# Side-chain replacements in a minibinder against ArsD

The target is the arsenical resistance operon transcriptional repressor ArsD, from Bacteroidales.

Target sequence: MTQKITVFELGGCCATSLMNPEVQNEQEKINQYALVLKDKGIDLMRVNVAMKPSMLLQIPGMNEYLDTNGMNTFPITVLDGKIVKDKSYPTKVEISQWSGIEL

Starting binder: SHSKSLEEQFREVRRRVSPASDLSPSAMEYIYLAFFFFYFFSSGDRDEASRYAKKLDEILDGASEEELKRYEMIFLIVYEPFIEEQEN

Backbone model:
């Protein structure tokens, strides 16, 4: 059973995310999904790498993934410690499928 | 492209940050740590990248909300050249 979905991103808490309204819109969608999933016992969170860079390094295989695929891969989605998506935010359908919760 | 020295790469990053941020001692330390985090992380040296990430965590844990906003902006400025190099 899925317990944790983490979306690693660059920026998103401060003025820099205001430079791209499409990114801001995606971030707000994730925030809304996180509220629904919290009620169901599933942790969906965004992690700003600029604020918690060590959390990125805690994911098994992340360094090798970035070495292979380059640094232009964010946002990166991790499902229970495994990388499942890069270069775009997870969609409503993807999160529903991973969590088993219809959003 | 020809090889740039590590000093030249760091100096370029510092130059990019100067117009966007105050260059207090803490800002200078953050730039240094973020640059070397990206340098070692992009080169596949996980052990060194981890050392710098740990030091960044310590600074960020102690930072005010205003400082965190500034550090996020600096981090993104430091990041940009690393993706430009991969594209070229």

Every structure and outcome here is a computed prediction, with nothing measured in a lab.

## Trial 1: E72W

Binder E72, in helix 4, hydrogen-bonds to target T16, N48 and the G12 backbone, and lies against G11, C14, A50 and M51. For this binder, E72W is predicted to hinder binding severely. The variant cannot be placed reliably on the target, perhaps because an indole ring is too bulky for this spot. The starting design remains the running best.

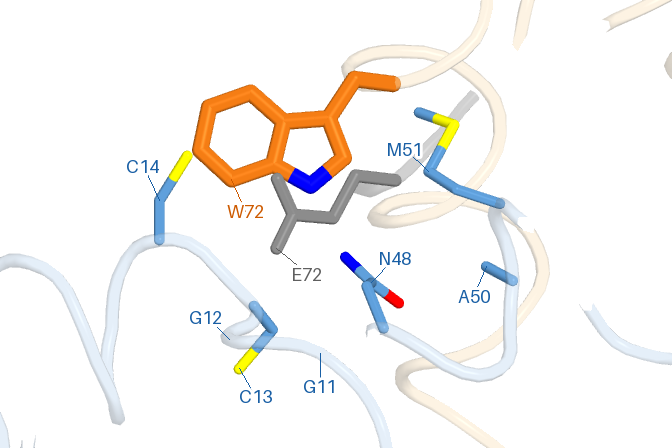
E72W, with the old side chain gray, the new one orange and target residues, including G11, C14, N48 and M51, blue. Each close-up shows one of several predicted models, with close polar atoms joined by dashes; the text counts only contacts that most of the models share.

## Trial 2: R46K/D57Y

In binder helix 3, R46 hydrogen-bonds to the target L57 backbone and touches target N63, while D57 hydrogen-bonds to target S54. The R46K/D57Y mutant has diminished predicted binding and is dropped. Its placement is uncertain. Shortening arginine to lysine or swapping a carboxylate for a ring could each cost a hydrogen bond, but their effects cannot be separated.

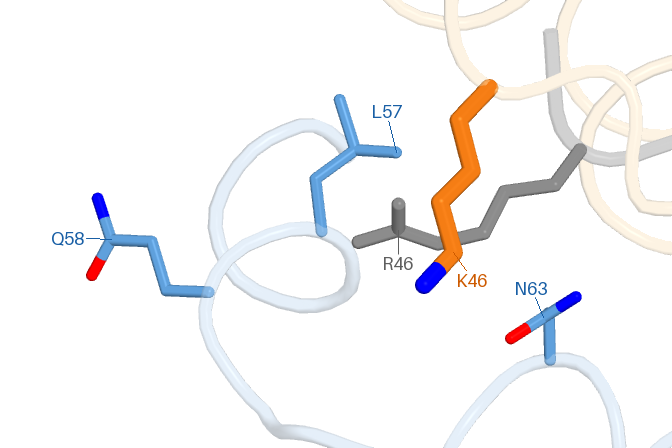
R46K beside target L57, Q58 and N63.

## Trial 3: A49W/E72F

Binder A49, in helix 3, only grazes target L57, while binder E72 sits among target G11, N48, A50 and M51. Set against the running best, A49W/E72F is far inferior in computed binding and is discarded. No dependable complex emerges. A ring at position 72 may again cause crowding, though the new tryptophan could also contribute.

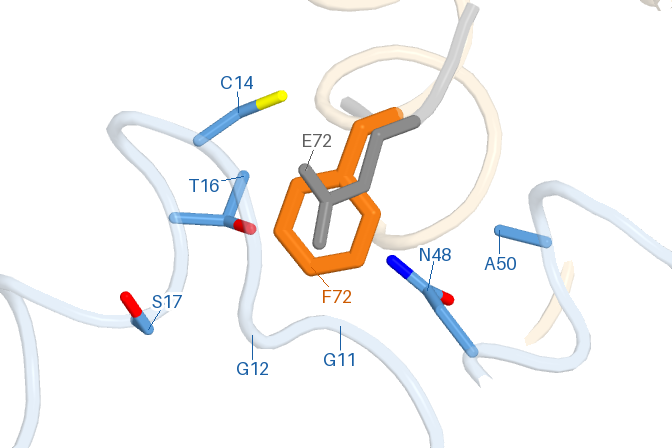
E72F laid onto the earlier design's pose, near target G11, C14, T16 and N48.

## Trial 4: F75L

Binder F75, in helix 4, rests on target L10, V49 and A50. The expected effect of F75L on affinity is detrimental, so phenylalanine stays.

Leucine reaches only target A50, and the binder shifts. Binder R46 gains a salt bridge to target D67 and binder F37 trades target L57 for V49, while some packing against target N63 and S54 is lost. The broad ring probably spans this hydrophobic patch in a way leucine cannot.

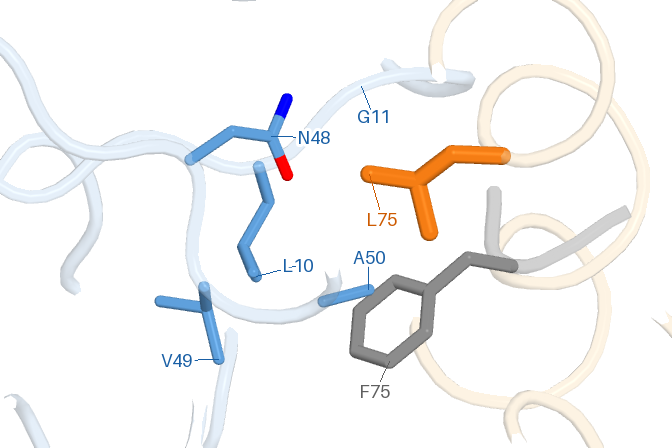
F75L beside target L10, V49 and A50.

## Trial 5: E72P/E87H

Both positions lie in binder helix 4, where E72 hydrogen-bonds to target G12, T16 and N48, and E87 to target N72. For this binder, E72P/E87H greatly hinders modelled binding and is not kept. With no trustworthy pose, the contacts cannot explain the drop, and neither replacement can be blamed alone.

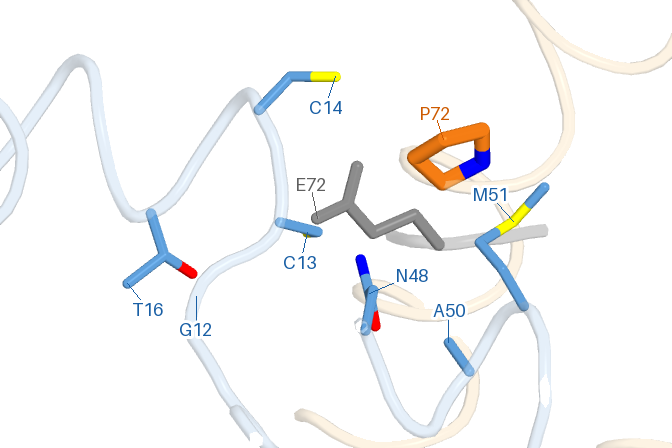
E72P near target G12, T16, N48 and A50.

## Trial 6: S50R/F75M

Binder S50, in helix 3, brushes target L57, and binder F75 covers target L10, V49 and A50. In the S50R/F75M mutant, predicted binding is diminished, so the pair is dropped. The new contacts are uncertain. Flexible methionine may fill the patch less well than a flat ring, but the added arginine is also a possible cause.

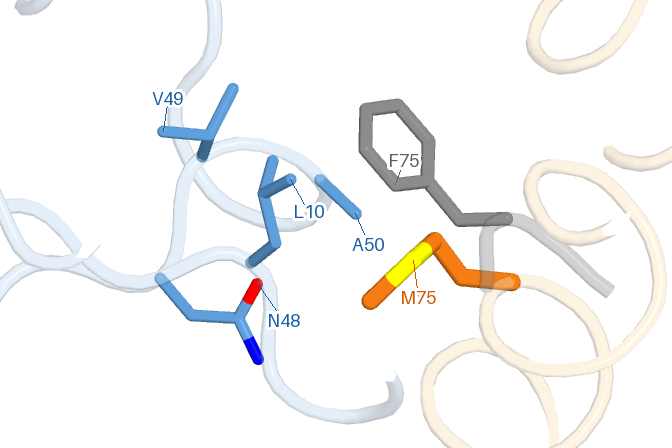
F75M beside target L10, N48, V49 and A50.

## Trial 7: I83Q

Binder I83, late in helix 4, contacts target M71 and N72. Compared with the running best, I83Q is about indistinguishable in predicted binding and is not adopted. Glutamine gives up target M71 but still touches N72 and adds a hydrogen bond to it, plausibly an even trade.

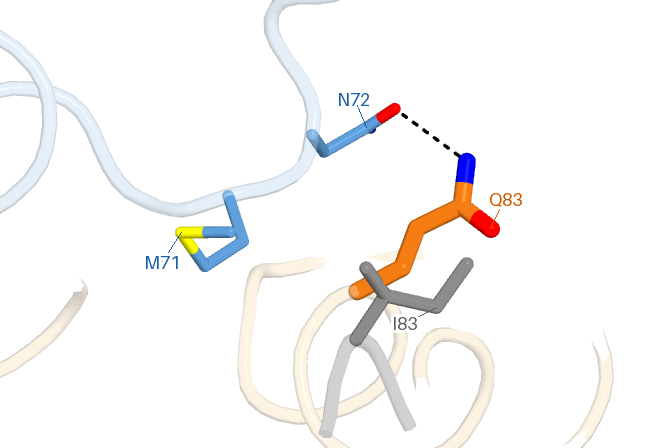
I83Q beside target M71 and N72.

## Trial 8: L56K

Binder L56, in helix 3, leans against target P53. The expected effect of L56K on affinity is strongly detrimental, and leucine is retained. There is no reliable structure to inspect, but putting a charge against the nonpolar proline ring likely carries a desolvation cost.

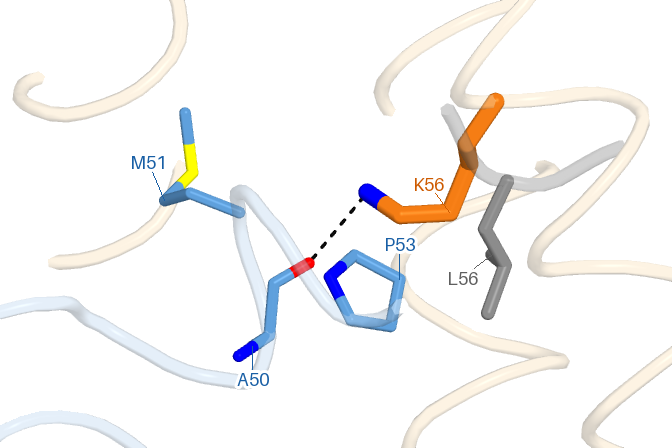
L56K near target A50, M51 and P53.

## Trial 9: A53F

Binder A53, also in helix 3, nestles against target P53 and S54. For this binder, A53F is computed to hinder binding badly and is rejected. The variant has no well-defined placement. The helix probably approaches the target closely enough here to admit a methyl group but not a benzyl group.

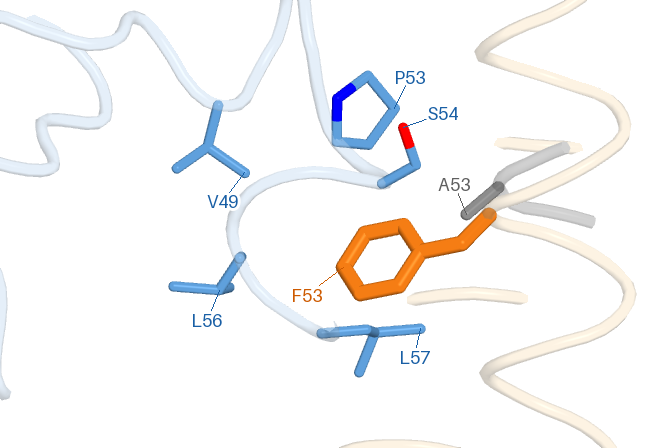
A53F among target V49, P53, S54, L56 and L57.

## Trial 10: F37Y/Q86M

Binder F37, in helix 2, contacts target P53 and L57. Binder Q86, in helix 4, touches target G70 and M71 and hydrogen-bonds to the M71 backbone. The F37Y/Q86M mutant shows diminished modelled binding and is set aside.

Tyrosine keeps the ring's contacts and adds a hydrogen bond to the target P53 backbone, and binder L76 picks up target L18. The methionine, however, finds no lasting partner. Losing the glutamine's contacts may outweigh these gains, although neither replacement is tested alone.

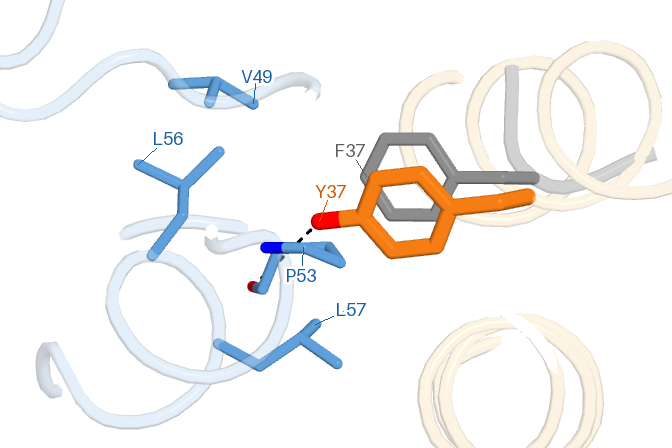
F37Y beside target V49, P53, L56 and L57.

## Trial 11: G44F

Binder G44, in the loop between helices 2 and 3, skims target N63 and D67. Set against the running best, G44F has much the same predicted binding and is not carried forward.

The ring settles against target N63, E64 and D67. The binder F41 backbone gains a hydrogen bond to target N63 and binder M73 meets target A15, but F41 loses target M71. A hydrophobic ring presumably earns little on such a polar surface.

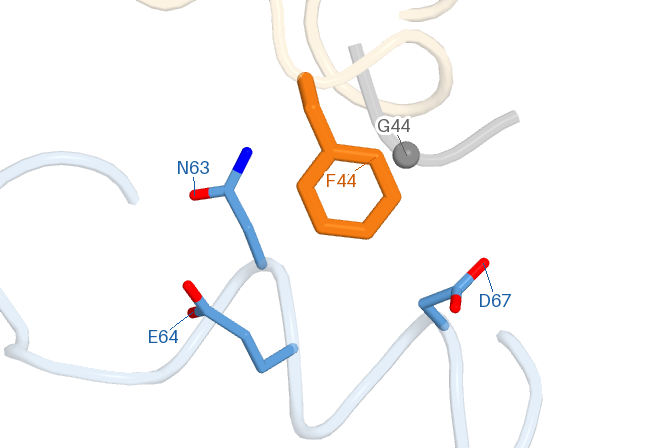
G44F beside target N63, E64 and D67.

## Trial 12: D57E

Binder D57 hydrogen-bonds from helix 3 to target S54. The expected effect of D57E on affinity is beneficial, and this variant becomes the running best.

Glutamate bonds to both the side chain and backbone of target S54, and lies along K52 and P53. Its extra methylene seems to give the same charge a better reach. Elsewhere, binder K69 gains target A15 and binder F75 gains target P53, while binder F38 and F41 lose target M71 and binder R46 loses target N63.

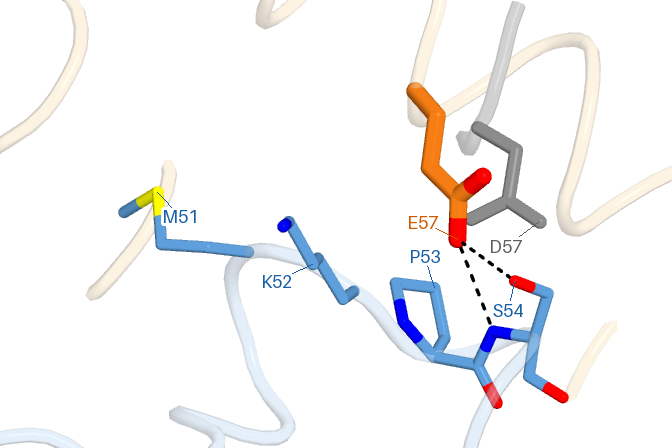
D57E beside target M51, K52, P53 and S54.

## Trial 13: E72P

In the running best, binder E72 hydrogen-bonds to target T16, N48 and the G12 backbone, and touches G11 and M51. For this binder, E72P is predicted to be roughly binding-neutral, so glutamate stays.

Proline contacts only target A50, and binder K69 loses target A15. The glutamate's hydrogen bonds thus look dispensable here, which fits bulk being the trouble with aromatic replacements. The drop in trial 5 might reflect E87H or the absence of D57E.

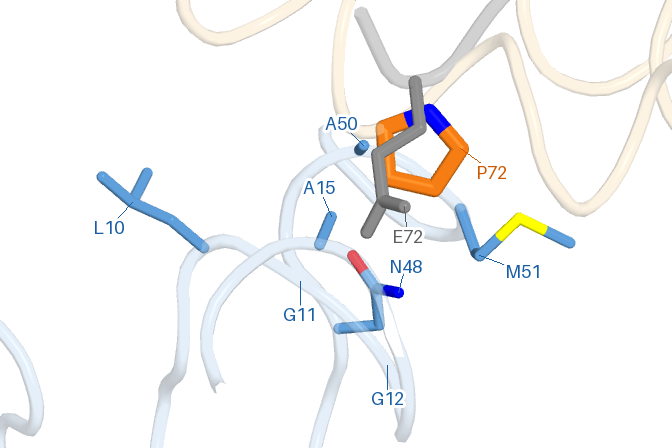
E72P near target G11, N48, A50 and M51.

## Trial 14: F41I/S43K

In binder helix 2, F41 contacts target L56, L57, M62, N63 and L66, whereas binder S43 has no consistent partner on the target. The F41I/S43K mutant has enhanced predicted binding, and both replacements join D57E in the running best.

Isoleucine touches target L57, L66 and M71, while lysine makes no lasting target contact. Binder F38 regains target M71, binder R46 regains target N63, and binder E57 adds packing against target S54. Binder A49, L68 and K69 give up contacts. A smaller hydrophobic residue may let the neighboring side chains seat better, though an indirect contribution from lysine cannot be excluded.

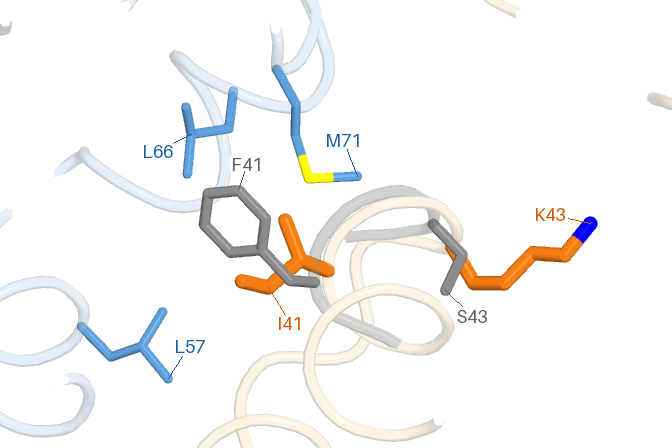
F41I/S43K, with the old binder laid onto the new pose, near target L57, L66 and M71.

## Trial 15: R46Q

Binder R46 hydrogen-bonds to the target L57 backbone and rests against target N63. Next to the running best, R46Q is essentially indistinguishable in computed binding and is not adopted. Glutamine preserves both interactions, suggesting that a suitably placed hydrogen-bond donor matters more here than a positive charge.

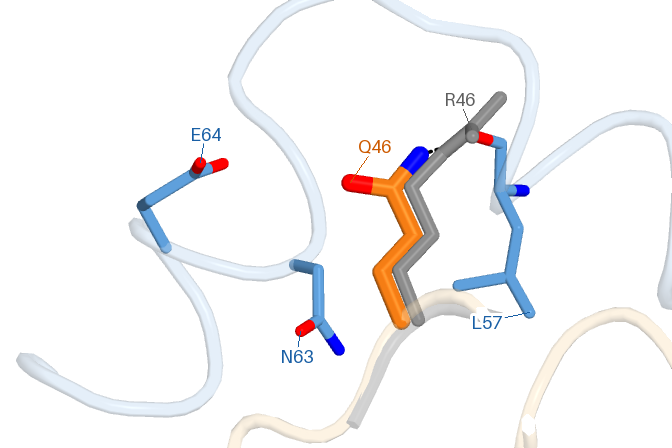
R46Q beside target L57, N63 and E64.

## Trial 16: L60V/L76I

Binder L60, in helix 3, touches target M51, and binder L76, in helix 4, touches target L10. Little or no effect on affinity is expected from L60V/L76I, and the leucines remain.

Both new residues keep those partners. Binder L68 takes up contact with target M51 as binder E72 leaves it and bonds to the backbone of target G12 and C13. These sites appear tolerant of modest changes in aliphatic shape.

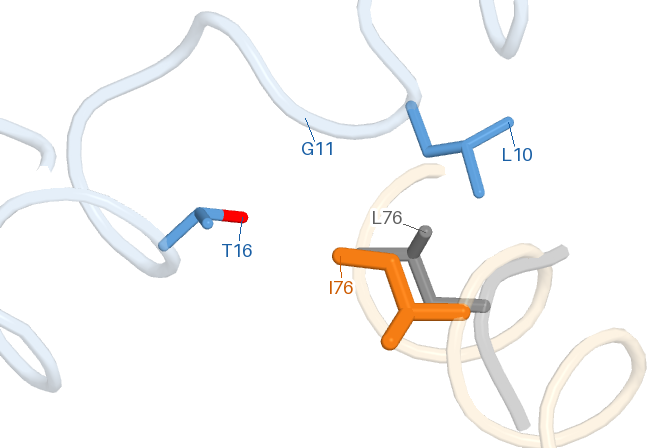
L76I near target L10, G11 and T16.

## Trial 17: F82I

Binder F82, in helix 4, makes only glancing contact with target M71. For this binder, F82I is predicted to hinder binding sharply and is discarded.

Isoleucine has no persistent target contact, and binder I83 loses target N72. These small changes hardly explain so large a drop. The ring may support the binder's own fold, but that is conjecture.

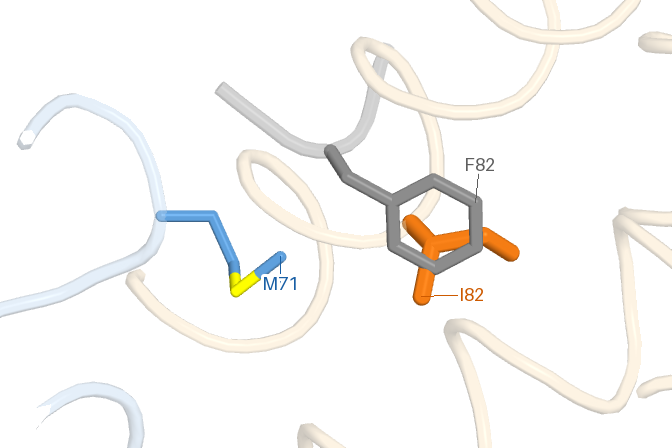
F82I near target M71.

## Trial 18: S42K/F75L

Binder S42, in helix 2, lightly brushes target D67 and M71, while binder F75 still spans target L10, V49 and A50. The S42K/F75L mutant has diminished computed binding and is dropped. Lysine only grazes target D67, and leucine again reaches just A50. Given trial 4, losing the ring is the likelier cause.

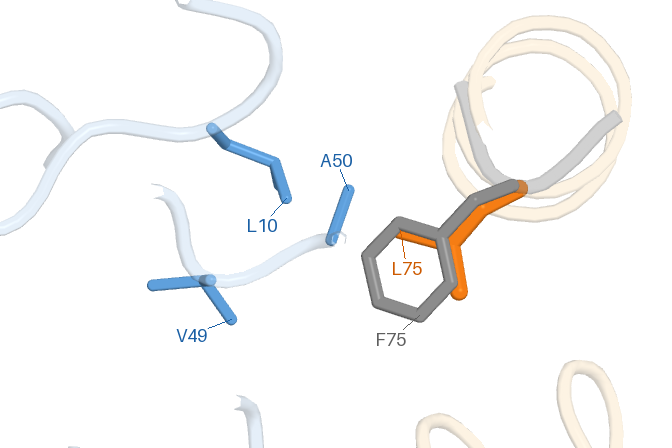
F75L next to target L10, V49 and A50.

## Trial 19: I41L

Binder I41 sits against target L57, L66 and M71. Set against the running best, I41L is about equal in predicted binding, so isoleucine stays. Leucine keeps target L66 and M71, but both it and binder F37 lose target L57, while binder S42 gains target M71. Either branched aliphatic side chain seems adequate here.

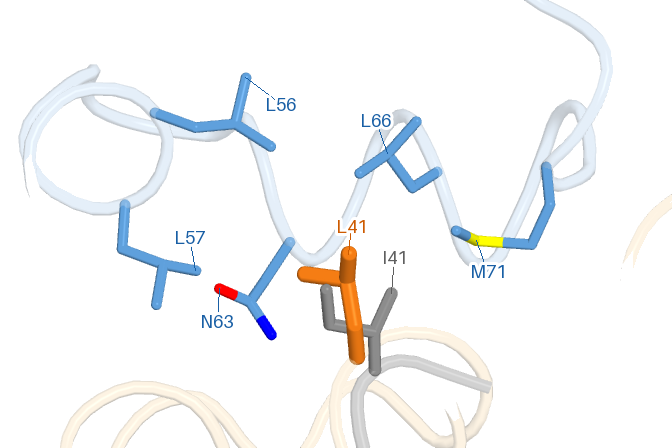
I41L among target L56, L57, N63, L66 and M71.

## The final design: F41I/S43K/D57E

The overall best is the design from trial 14, carrying F41I/S43K/D57E. Its predicted binding is far better than that of the starting binder, and its interface is modelled with confidence.

Final binder: SHSKSLEEQFREVRRRVSPASDLSPSAMEYIYLAFFFFYFISKGDRDEASRYAKKLEEILDGASEEELKRYEMIFLIVYEPFIEEQEN

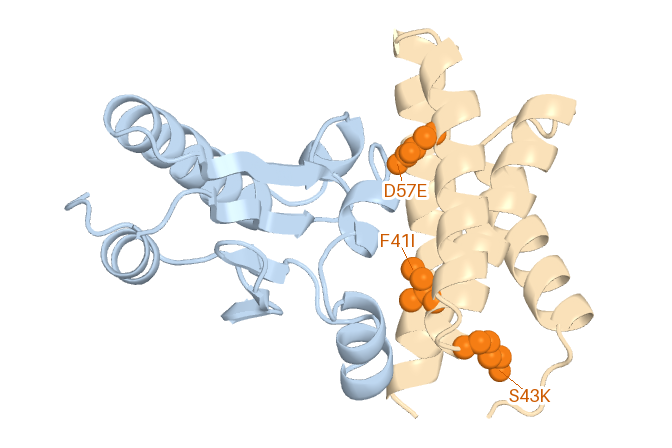
The final complex, with the target pale blue, the binder pale orange and the F41I/S43K/D57E side chains as orange spheres.

## What this target wants from a binder

The predictions favor a closely fitted hydrophobic face with well-placed hydrogen bonds. Around target M51, P53, S54 and L57, that means binder F37, a small A53, nonpolar residues at 56 and 60, and glutamate at 57 to reach target S54. D57E is the only replacement that improves predicted binding in isolation.

The target patch of L10, V49 and A50 favors the ring of binder F75, with an aliphatic neighbor at 76. Around target L66 and M71, isoleucine or leucine suits binder position 41, at least alongside K43. Binder F38, Y79, I83 and Q86 also surround target M71, with the tyrosine and glutamine bonding to its backbone. Glutamine is tolerated at binder positions 46 and 83, and proline at 72 once E57 is present.

On the binder, the predictions argue against bulky rings at 53 or 72, lysine at 56, and giving up the phenylalanine at 75 or 82, even though F82 hardly meets the target. Removing Q86 or E87 also deserves caution, although that evidence comes only from paired replacements.